Engineer: The target is arsenate reductase from Flavobacteriales: MELKSKQYSLLHNPRCKTSREGLEFLKSKRIEFDTILYLKNKLSKREIEILIDKSGLKPINLIRKQEKIWKELFEPKLLSKNEIIQAIFDHPKLMQRPFFISKTKAILANPPEECLKILLH

The starting nanobody is: EVQLVESGGGLVQPGGSLRLSCAASGFSSSSSYSIHWVRRAPGKGEELVARIFGSGILTYYADSVKGRFTISADISKNTAYLQMNSLRVEDTAVYYCARVETDDYSPDEDDYKVHWGQGTLVTVSS

Folding the sequences together gives this model.
Amino acid sequence: MELKSKQYSLLHNPRCKTSREGLEFLKSKRIEFDTILYLKNKLSKREIEILIDKSGLKPINLIRKQEKIWKELFEPKLLSKNEIIQAIFDHPKLMQRPFFISKTKAILANPPEECLKILLH
Amino acid sequence: EVQLVESGGGLVQPGGSLRLSCAASGFSSSSSYSIHWVRRAPGKGEELVARIFGSGILTYYADSVKGRFTISADISKNTAYLQMNSLRVEDTAVYYCARVETDDYSPDEDDYKVHWGQGTLVTVSS
């Protein structure tokens, strides 16, 4: 086994075209990164909080508002940060993807070129 | 061919420390993966104790062990570690190391592979 310490991770859903485009962009740039299949290896609430904090986004902007689950269970409610974290924890499909993350930052790789903002630091 | 071998278990008094090791061999270097420490106490199910993804950016600890246990890795030795401090009787269990590998391109839910070690017994008793 080789345990590699890669500097980046991609929060990836292989069933999502936008997520696959992010994956292919990073590979085309020959960037070494780990892939996290967050629908199978679910993130903890603490990890979701860390993602929000690293992204600099308002918590609501991590939500895929077009999801049926969001419309049925949460709209038109105003949710706190903790409630957004709980919603993503309970329903990981609600989370925007793909996120490209480093030790200090996270960015939504949509369009994929957004990843360059992290790589240049 | 592929192997995970745990070591470092034993008998320790409450408040003591142990360091578990998970030595790996025969795995491909190209896979995305995570390393999990899972424990099974008598009469209880499996508990995910700690997990680290290959990048080391995200780690997970069960609430029962936060602040006491630390997961880490030594790439040069192909070995992951679980440092267990301030041990309690409730930590008594067989501890297993697992490596979860994934395929970046497959949409199938069953595409990941899990490899398990044989387990190492930790007994915390006065």
């Amino acid at each position: 086994m080789e345990l590699k310490s890669k500097q980046y991770s991609l929060l990836h859903n292989p069933r999502c075209k936008t997520s696959r485009e992010g994956l292919e962009f990073l590979k085309s740039k020959r960037i070494e990164f780990d892939t996290i299949l967050y629908l199978k290896n679910k993130l903890s609430k603490r990890e979701i909080e860390i993602l929000i904090d690293k992204s600099g986004l308002k918590p609501i902007n991590l939500i895929r508002k077009q999801e049926k689950i969001w419309k049925e269970l949460f709209e038109p409610k105003l949710l706190s940060k903790n409630e957004i974290i709980q919603a993503i924890f309970d329903h990981p499909k609600l989370m925007q993807r793909p996120f490209f993350i480093s030790k200090t930052k996270a960015i939504l790789a949509n369009p994929p070129e957004e990843c360059l903002k992290i790589l240049l630091h | 061919e592929v192997q995970l071998v745990e070591s470092g278990g034993g008998l320790v008094q409450p408040g003591g420390s142990l360091r578990l090791s998970c030595a790996a061999s025969g795995f491909s270097s190209s896979s995305s993966y995570s390393i999990h420490w899972v424990r099974r106490a008598p009469g209880k199910g499996e508990e995910l104790v700690a997990r680290i993804f290959g990048s080391g950016i995200l780690t997970y600890y069960a609430d029962s062990v936060k602040g006491r246990f630390t997961i880490s890795a030594d790439i040069s030795k192909n070995t992951a570690y679980l440092q267990m401090n301030s041990l309690r009787v409730e930590d008594t269990a067989v501890y297993y190391c697992a490596r979860v590998e994934t395929d970046d391109y497959s949409p199938d839910e069953d595409d990941y592979k899990v490899h398990w070690g044989q387990g190492t017994l930790v007994t915390v008793s006065s």

Analyst: All structures and binding effects here are computed predictions, not measurements.

Engineer: Numbering sequentially along each chain, the first round is F53Y in CDR2, where the binder's Phe53 rests against target Ile36 and Asn41. What happens?

Analyst: The substitution is predicted to be harmful, and no reliable pose emerges. The added hydroxyl may be hard to accommodate in this partly nonpolar spot. The starting design remains the template, our running best.

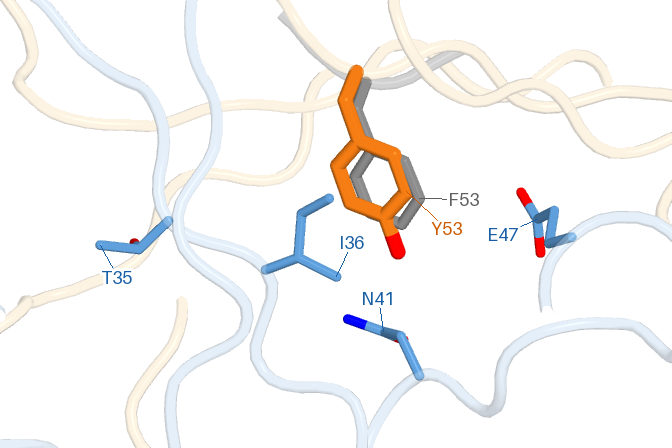
F53Y is shown with the old side chain in gray, the new in orange, and target Thr35, Ile36, Asn41 and Glu47 in blue. In every panel, a dashed line is a polar contact in that particular model; the text goes by what most predictions agree on, which may be fewer bonds.

Engineer: What about Y112G in CDR3? Tyr112 lies against the target's Lys40.

Analyst: It is a predicted loss, with the binder's placement uncertain. Glycine probably gives up the ring's packing and loosens the loop.

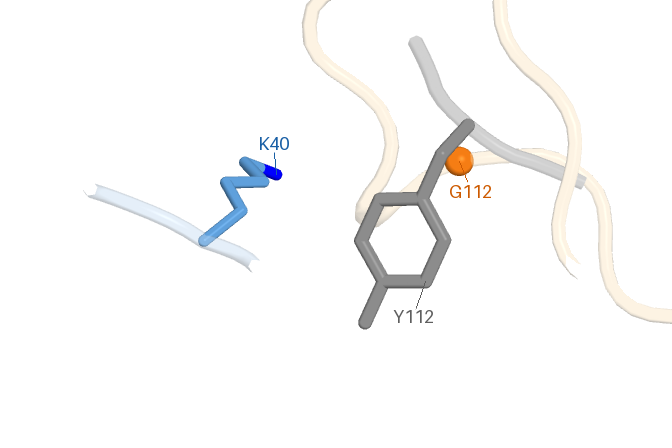
Y112G is overlaid on the earlier pose beside target Lys40.

Engineer: And D104L? In CDR3, Asp104 forms a salt bridge with target Lys27, touches Leu23, and hydrogen-bonds to Thr35 and, through its backbone, His12.

Analyst: That variant is less likely to bind, by the model, and lacks a dependable pose. Leucine can make neither polar side-chain interaction, which likely explains it.

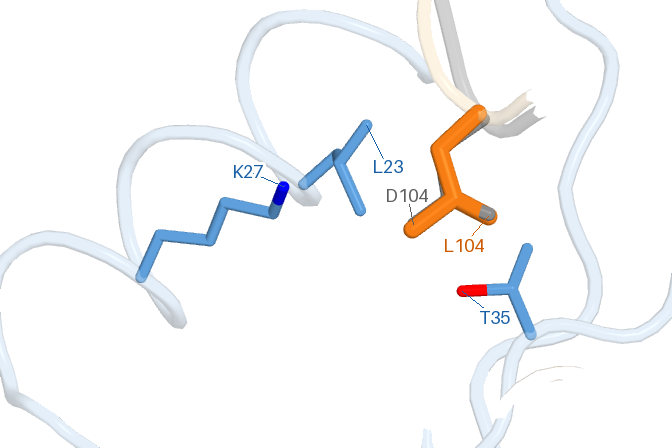
D104L appears with target Leu23, Lys27 and Thr35.

Engineer: Nearby, the binder's Ser106 just grazes target Pro14. How does S106I fare?

Analyst: It is predicted to be deleterious. No trustworthy complex results, and so faint an original contact doesn't explain why.

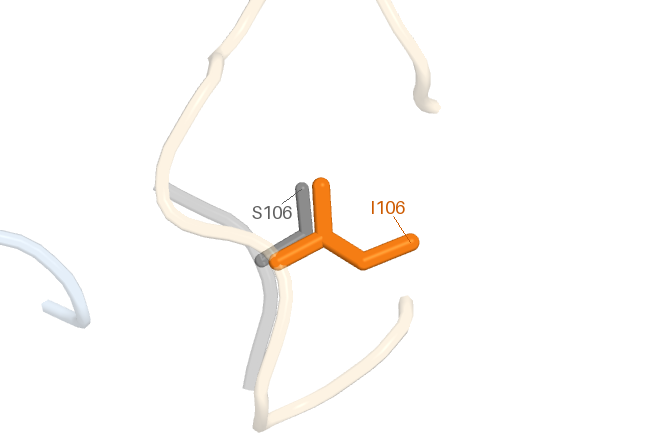
S106I is seen close up, with no target residue near enough to draw.

Engineer: Next come F53R and S55G together. Phe53 touches target Ile36 and Asn41, while Ser55 touches target Lys6 and hydrogen-bonds to Ser9 and Asp34.

Analyst: The pair is inferior by the score, with no settled pose, so the template is still the starting design. A charge beside target Ile36 or the missing serine hydroxyl could be responsible, but the effects can't be separated.

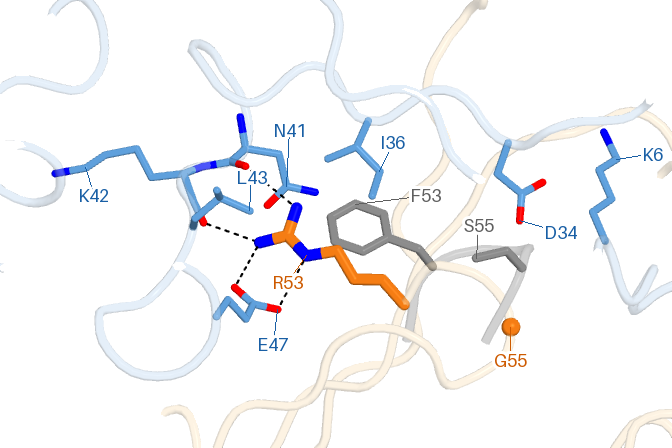
F53R and S55G are shown among target residues including Lys6, Asp34, Ile36 and Asn41.

Engineer: What of P107K? Pro107 in CDR3 leans on target Arg15 and hydrogen-bonds to it through the backbone.

Analyst: This is predicted to be beneficial and becomes the template. Lys107 keeps both interactions and reaches target Arg20, while binder Tyr105 loses its hydrogen bond to target Lys27. Extra packing or a freer backbone may help, but with two positive charges now close together, the contacts don't fully explain the result.

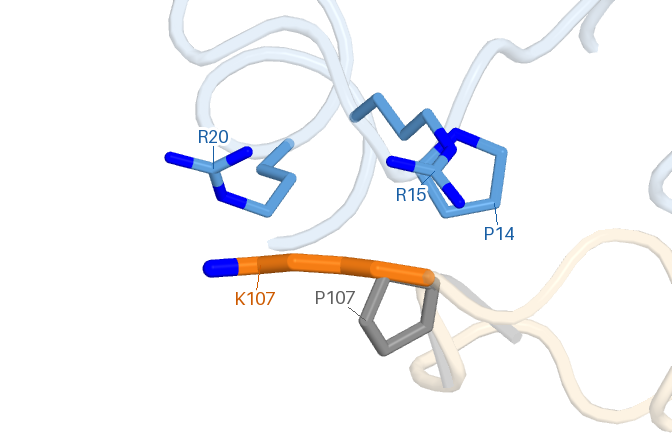
P107K appears beside target Pro14, Arg15 and Arg20.

Engineer: In CDR2, the backbone of Gly54 hydrogen-bonds to target Asp34. What does G54K do?

Analyst: It brings a predicted gain and is carried forward. Lys54 trades that bond for packing against Asp34. Binder Ser55 adds a hydrogen bond to the same aspartate, and Phe53 reaches target Leu43. A positive side chain plausibly suits this acidic neighbor, although no salt bridge appears.

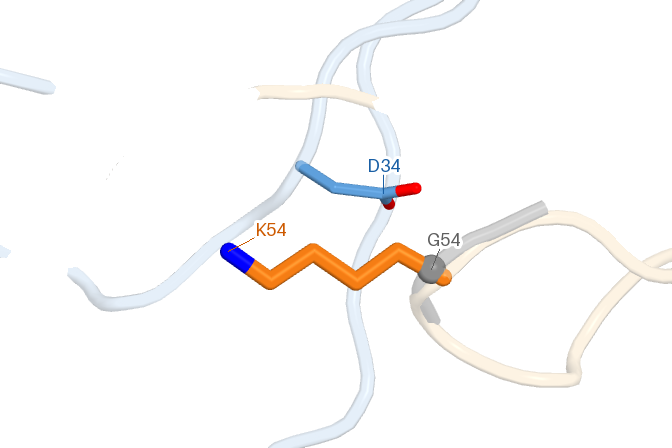
G54K is shown next to target Asp34.

Engineer: Now S55H with D104E. Ser55 hydrogen-bonds to target Ser9 and Asp34, and in this template Asp104 bonds to target His12 and Thr35.

Analyst: Together they are predicted to be helpful, and both enter the template. His55 lies against target Gln7, Phe33 and Asp34 and bonds to the backbone of Tyr8. Glu104 keeps the His12 bond, touches Leu23 and Thr35, and restores the salt bridge to target Lys27, which had lapsed. Glutamate's longer reach may matter, though this round isolates neither substitution.

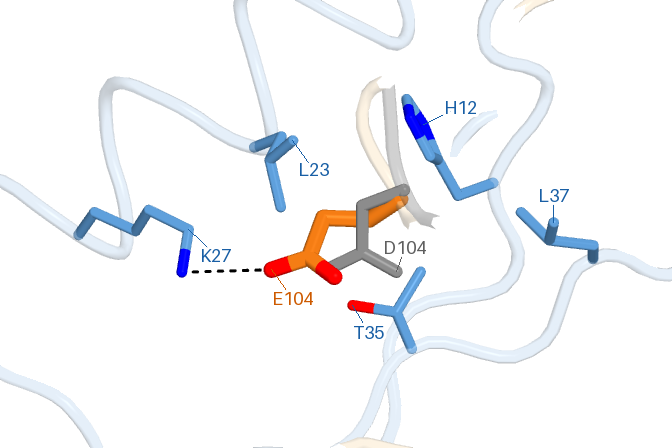
D104E appears with target His12, Leu23, Lys27, Thr35 and Leu37.

Engineer: How about F53W with K107E? Phe53 now contacts target Ile36, Asn41 and Leu43, and Lys107 contacts target Pro14, Arg15 and Arg20.

Analyst: The predicted loss is large, so neither is kept. Trp53 retains its neighbors and adds a hydrogen bond to target Glu47, while Glu107 no longer touches Arg20. Binder Thr59 loses its backbone bond to Glu47. The bulkier ring may shift CDR2, but either substitution could be at fault.

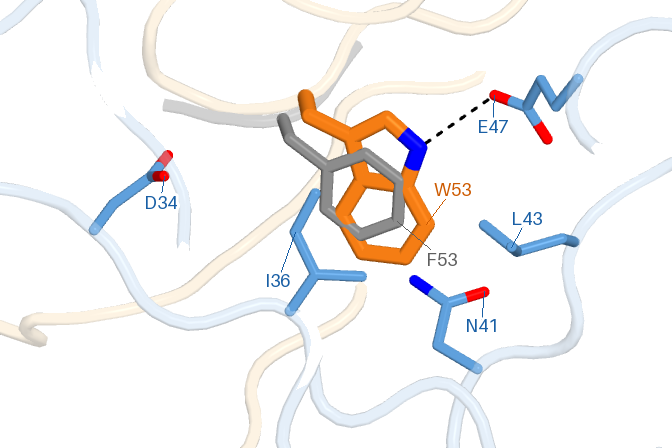
F53W is shown among target Asp34, Ile36, Asn41, Leu43 and Glu47.

Engineer: Back at binder Tyr112, against target Lys40, what follows from Y112W?

Analyst: The design is more likely to bind, by the model, and takes over as the template. Trp112 spans target Lys40 and Asn41, so the larger ring probably covers this surface better, consistent with glycine's poor showing. Elsewhere, binder Thr102 gains contact with target Thr35, and Glu109 lets go of target Lys40.

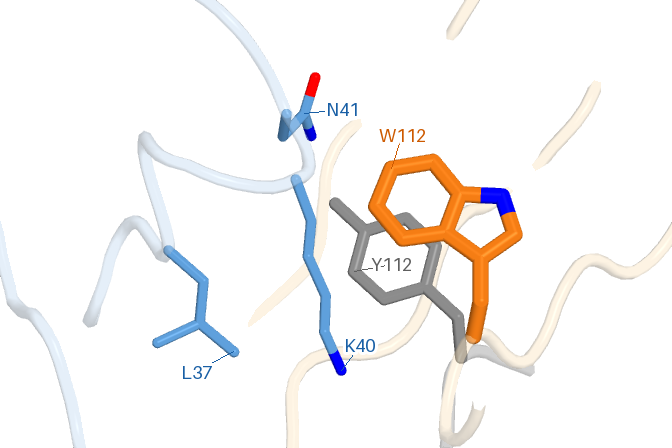
Y112W appears beside target Leu37, Lys40 and Asn41.

Engineer: And K54H with T59K? Lys54 rests on target Asp34, and the backbone of Thr59 hydrogen-bonds to target Glu47.

Analyst: That combination is far inferior by the score and is dropped. His54 gains hydrogen bonds to Asp34, but Lys59 hardly reaches Glu47. Losing the backbone bond at 59 or the charge at 54 might outweigh the new bonds.

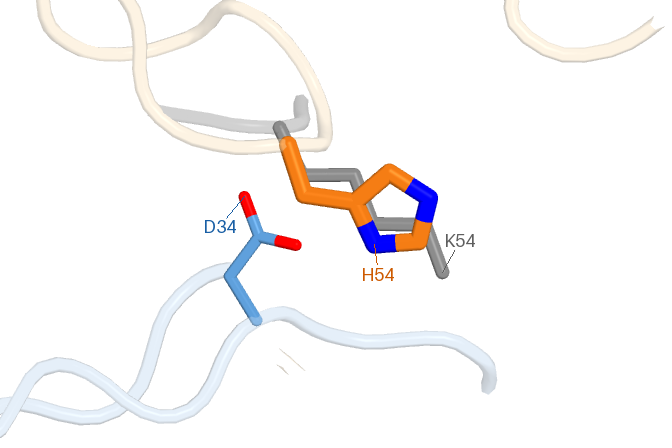
K54H is shown with target Asp34.

Engineer: Consider S34R with R51K. The binder's Ser34, in CDR1, hydrogen-bonds to target Asn41. Its Arg51, in CDR2, forms a salt bridge with target Glu47 and bonds to the backbone of Lys42.

Analyst: They are predicted to be strongly deleterious, leaving no credible pose. Arginine may crowd position 34, or lysine may fail to span both of Arg51's partners. The template stands.

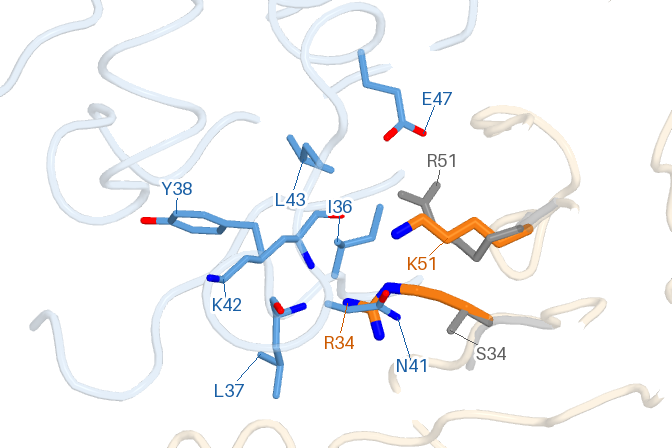
R51K and S34R are overlaid on the earlier pose near target residues including Asn41, Lys42 and Glu47.

Engineer: What does F53S do, given Phe53's contacts with target Ile36, Asn41 and Leu43?

Analyst: It makes the design much less likely to bind, by the model. Ser53 touches only Ile36, and binder Ile57 and Leu58 lose target Tyr8 and Ile101 respectively. Serine seems too small to fill the ring's space.

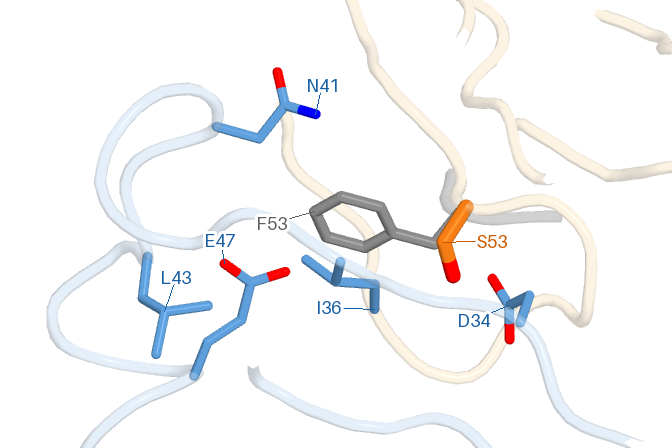
F53S appears among target Asp34, Ile36, Asn41, Leu43 and Glu47.

Engineer: And S32V in CDR1? Ser32 sits against target Asp34 and Thr35, hydrogen-bonding to the latter's backbone.

Analyst: It is predicted to be very harmful, and the binder can't be placed reliably. Valine has no hydroxyl to offer, and its branching may crowd the target's strand.

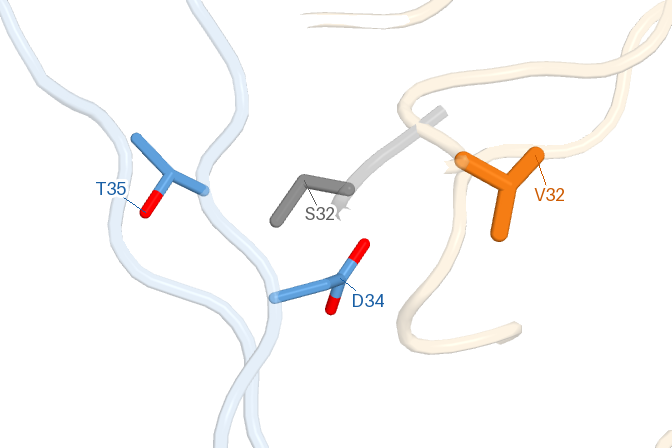
S32V is overlaid on the earlier pose beside target Asp34 and Thr35.

Engineer: What about H55S? His55 currently touches target Gln7, Phe33 and Asp34.

Analyst: This reversal is predicted to be about neutral, and the template keeps histidine. Ser55 exchanges that packing for a hydrogen bond to target Ser9, perhaps an even trade. That suggests D104E supplied much of the earlier paired gain, though the background now differs.

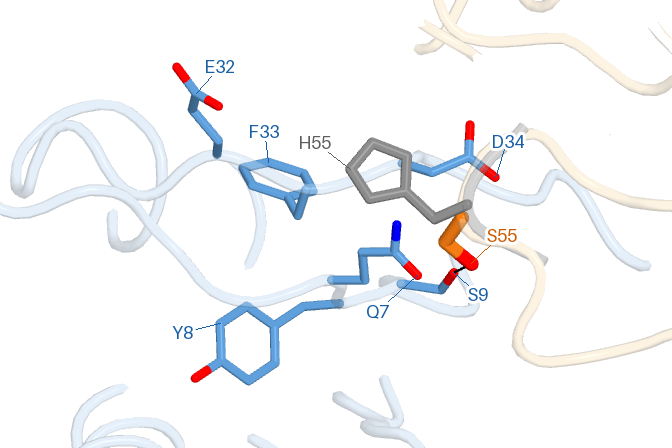
H55S is shown with target Gln7, Tyr8, Ser9, Glu32, Phe33 and Asp34.

Engineer: Which design is best overall?

Analyst: The template carrying G54K, S55H, D104E, P107K and Y112W is far superior to the start by the score, with a confidently modelled interface: EVQLVESGGGLVQPGGSLRLSCAASGFSSSSSYSIHWVRRAPGKGEELVARIFKHGILTYYADSVKGRFTISADISKNTAYLQMNSLRVEDTAVYYCARVETDEYSKDEDDWKVHWGQGTLVTVSS

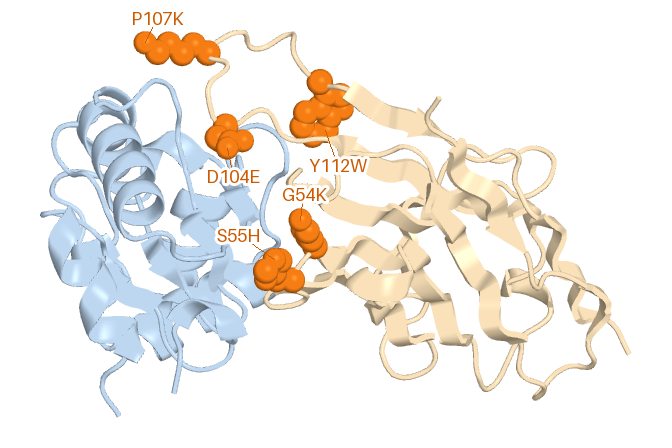
The whole final complex shows the target in pale blue, the binder in pale orange and the substituted side chains as orange spheres.

Engineer: So what does this target want from a binder?

Analyst: In CDR2, the predictions favor phenylalanine at 53 against target Ile36, Asn41 and Leu43, and lysine at 54 beside target Asp34. Position 55 accepts histidine or serine. Binder Arg51 and Thr59, at target Glu47, and binder Ser34, at target Asn41, seem worth keeping, though they change only in pairs.

In CDR1, they favor a small hydroxyl side chain at 32, facing target Thr35. In CDR3, they favor an acid at 104, probably glutamate, reaching target Lys27, lysine over proline at 107, and a large aromatic at 112 across target Lys40 and Asn41. They argue against replacing the binder's Phe53, putting branched hydrophobic residues at 32, 104 or 106, or stripping the ring from 112.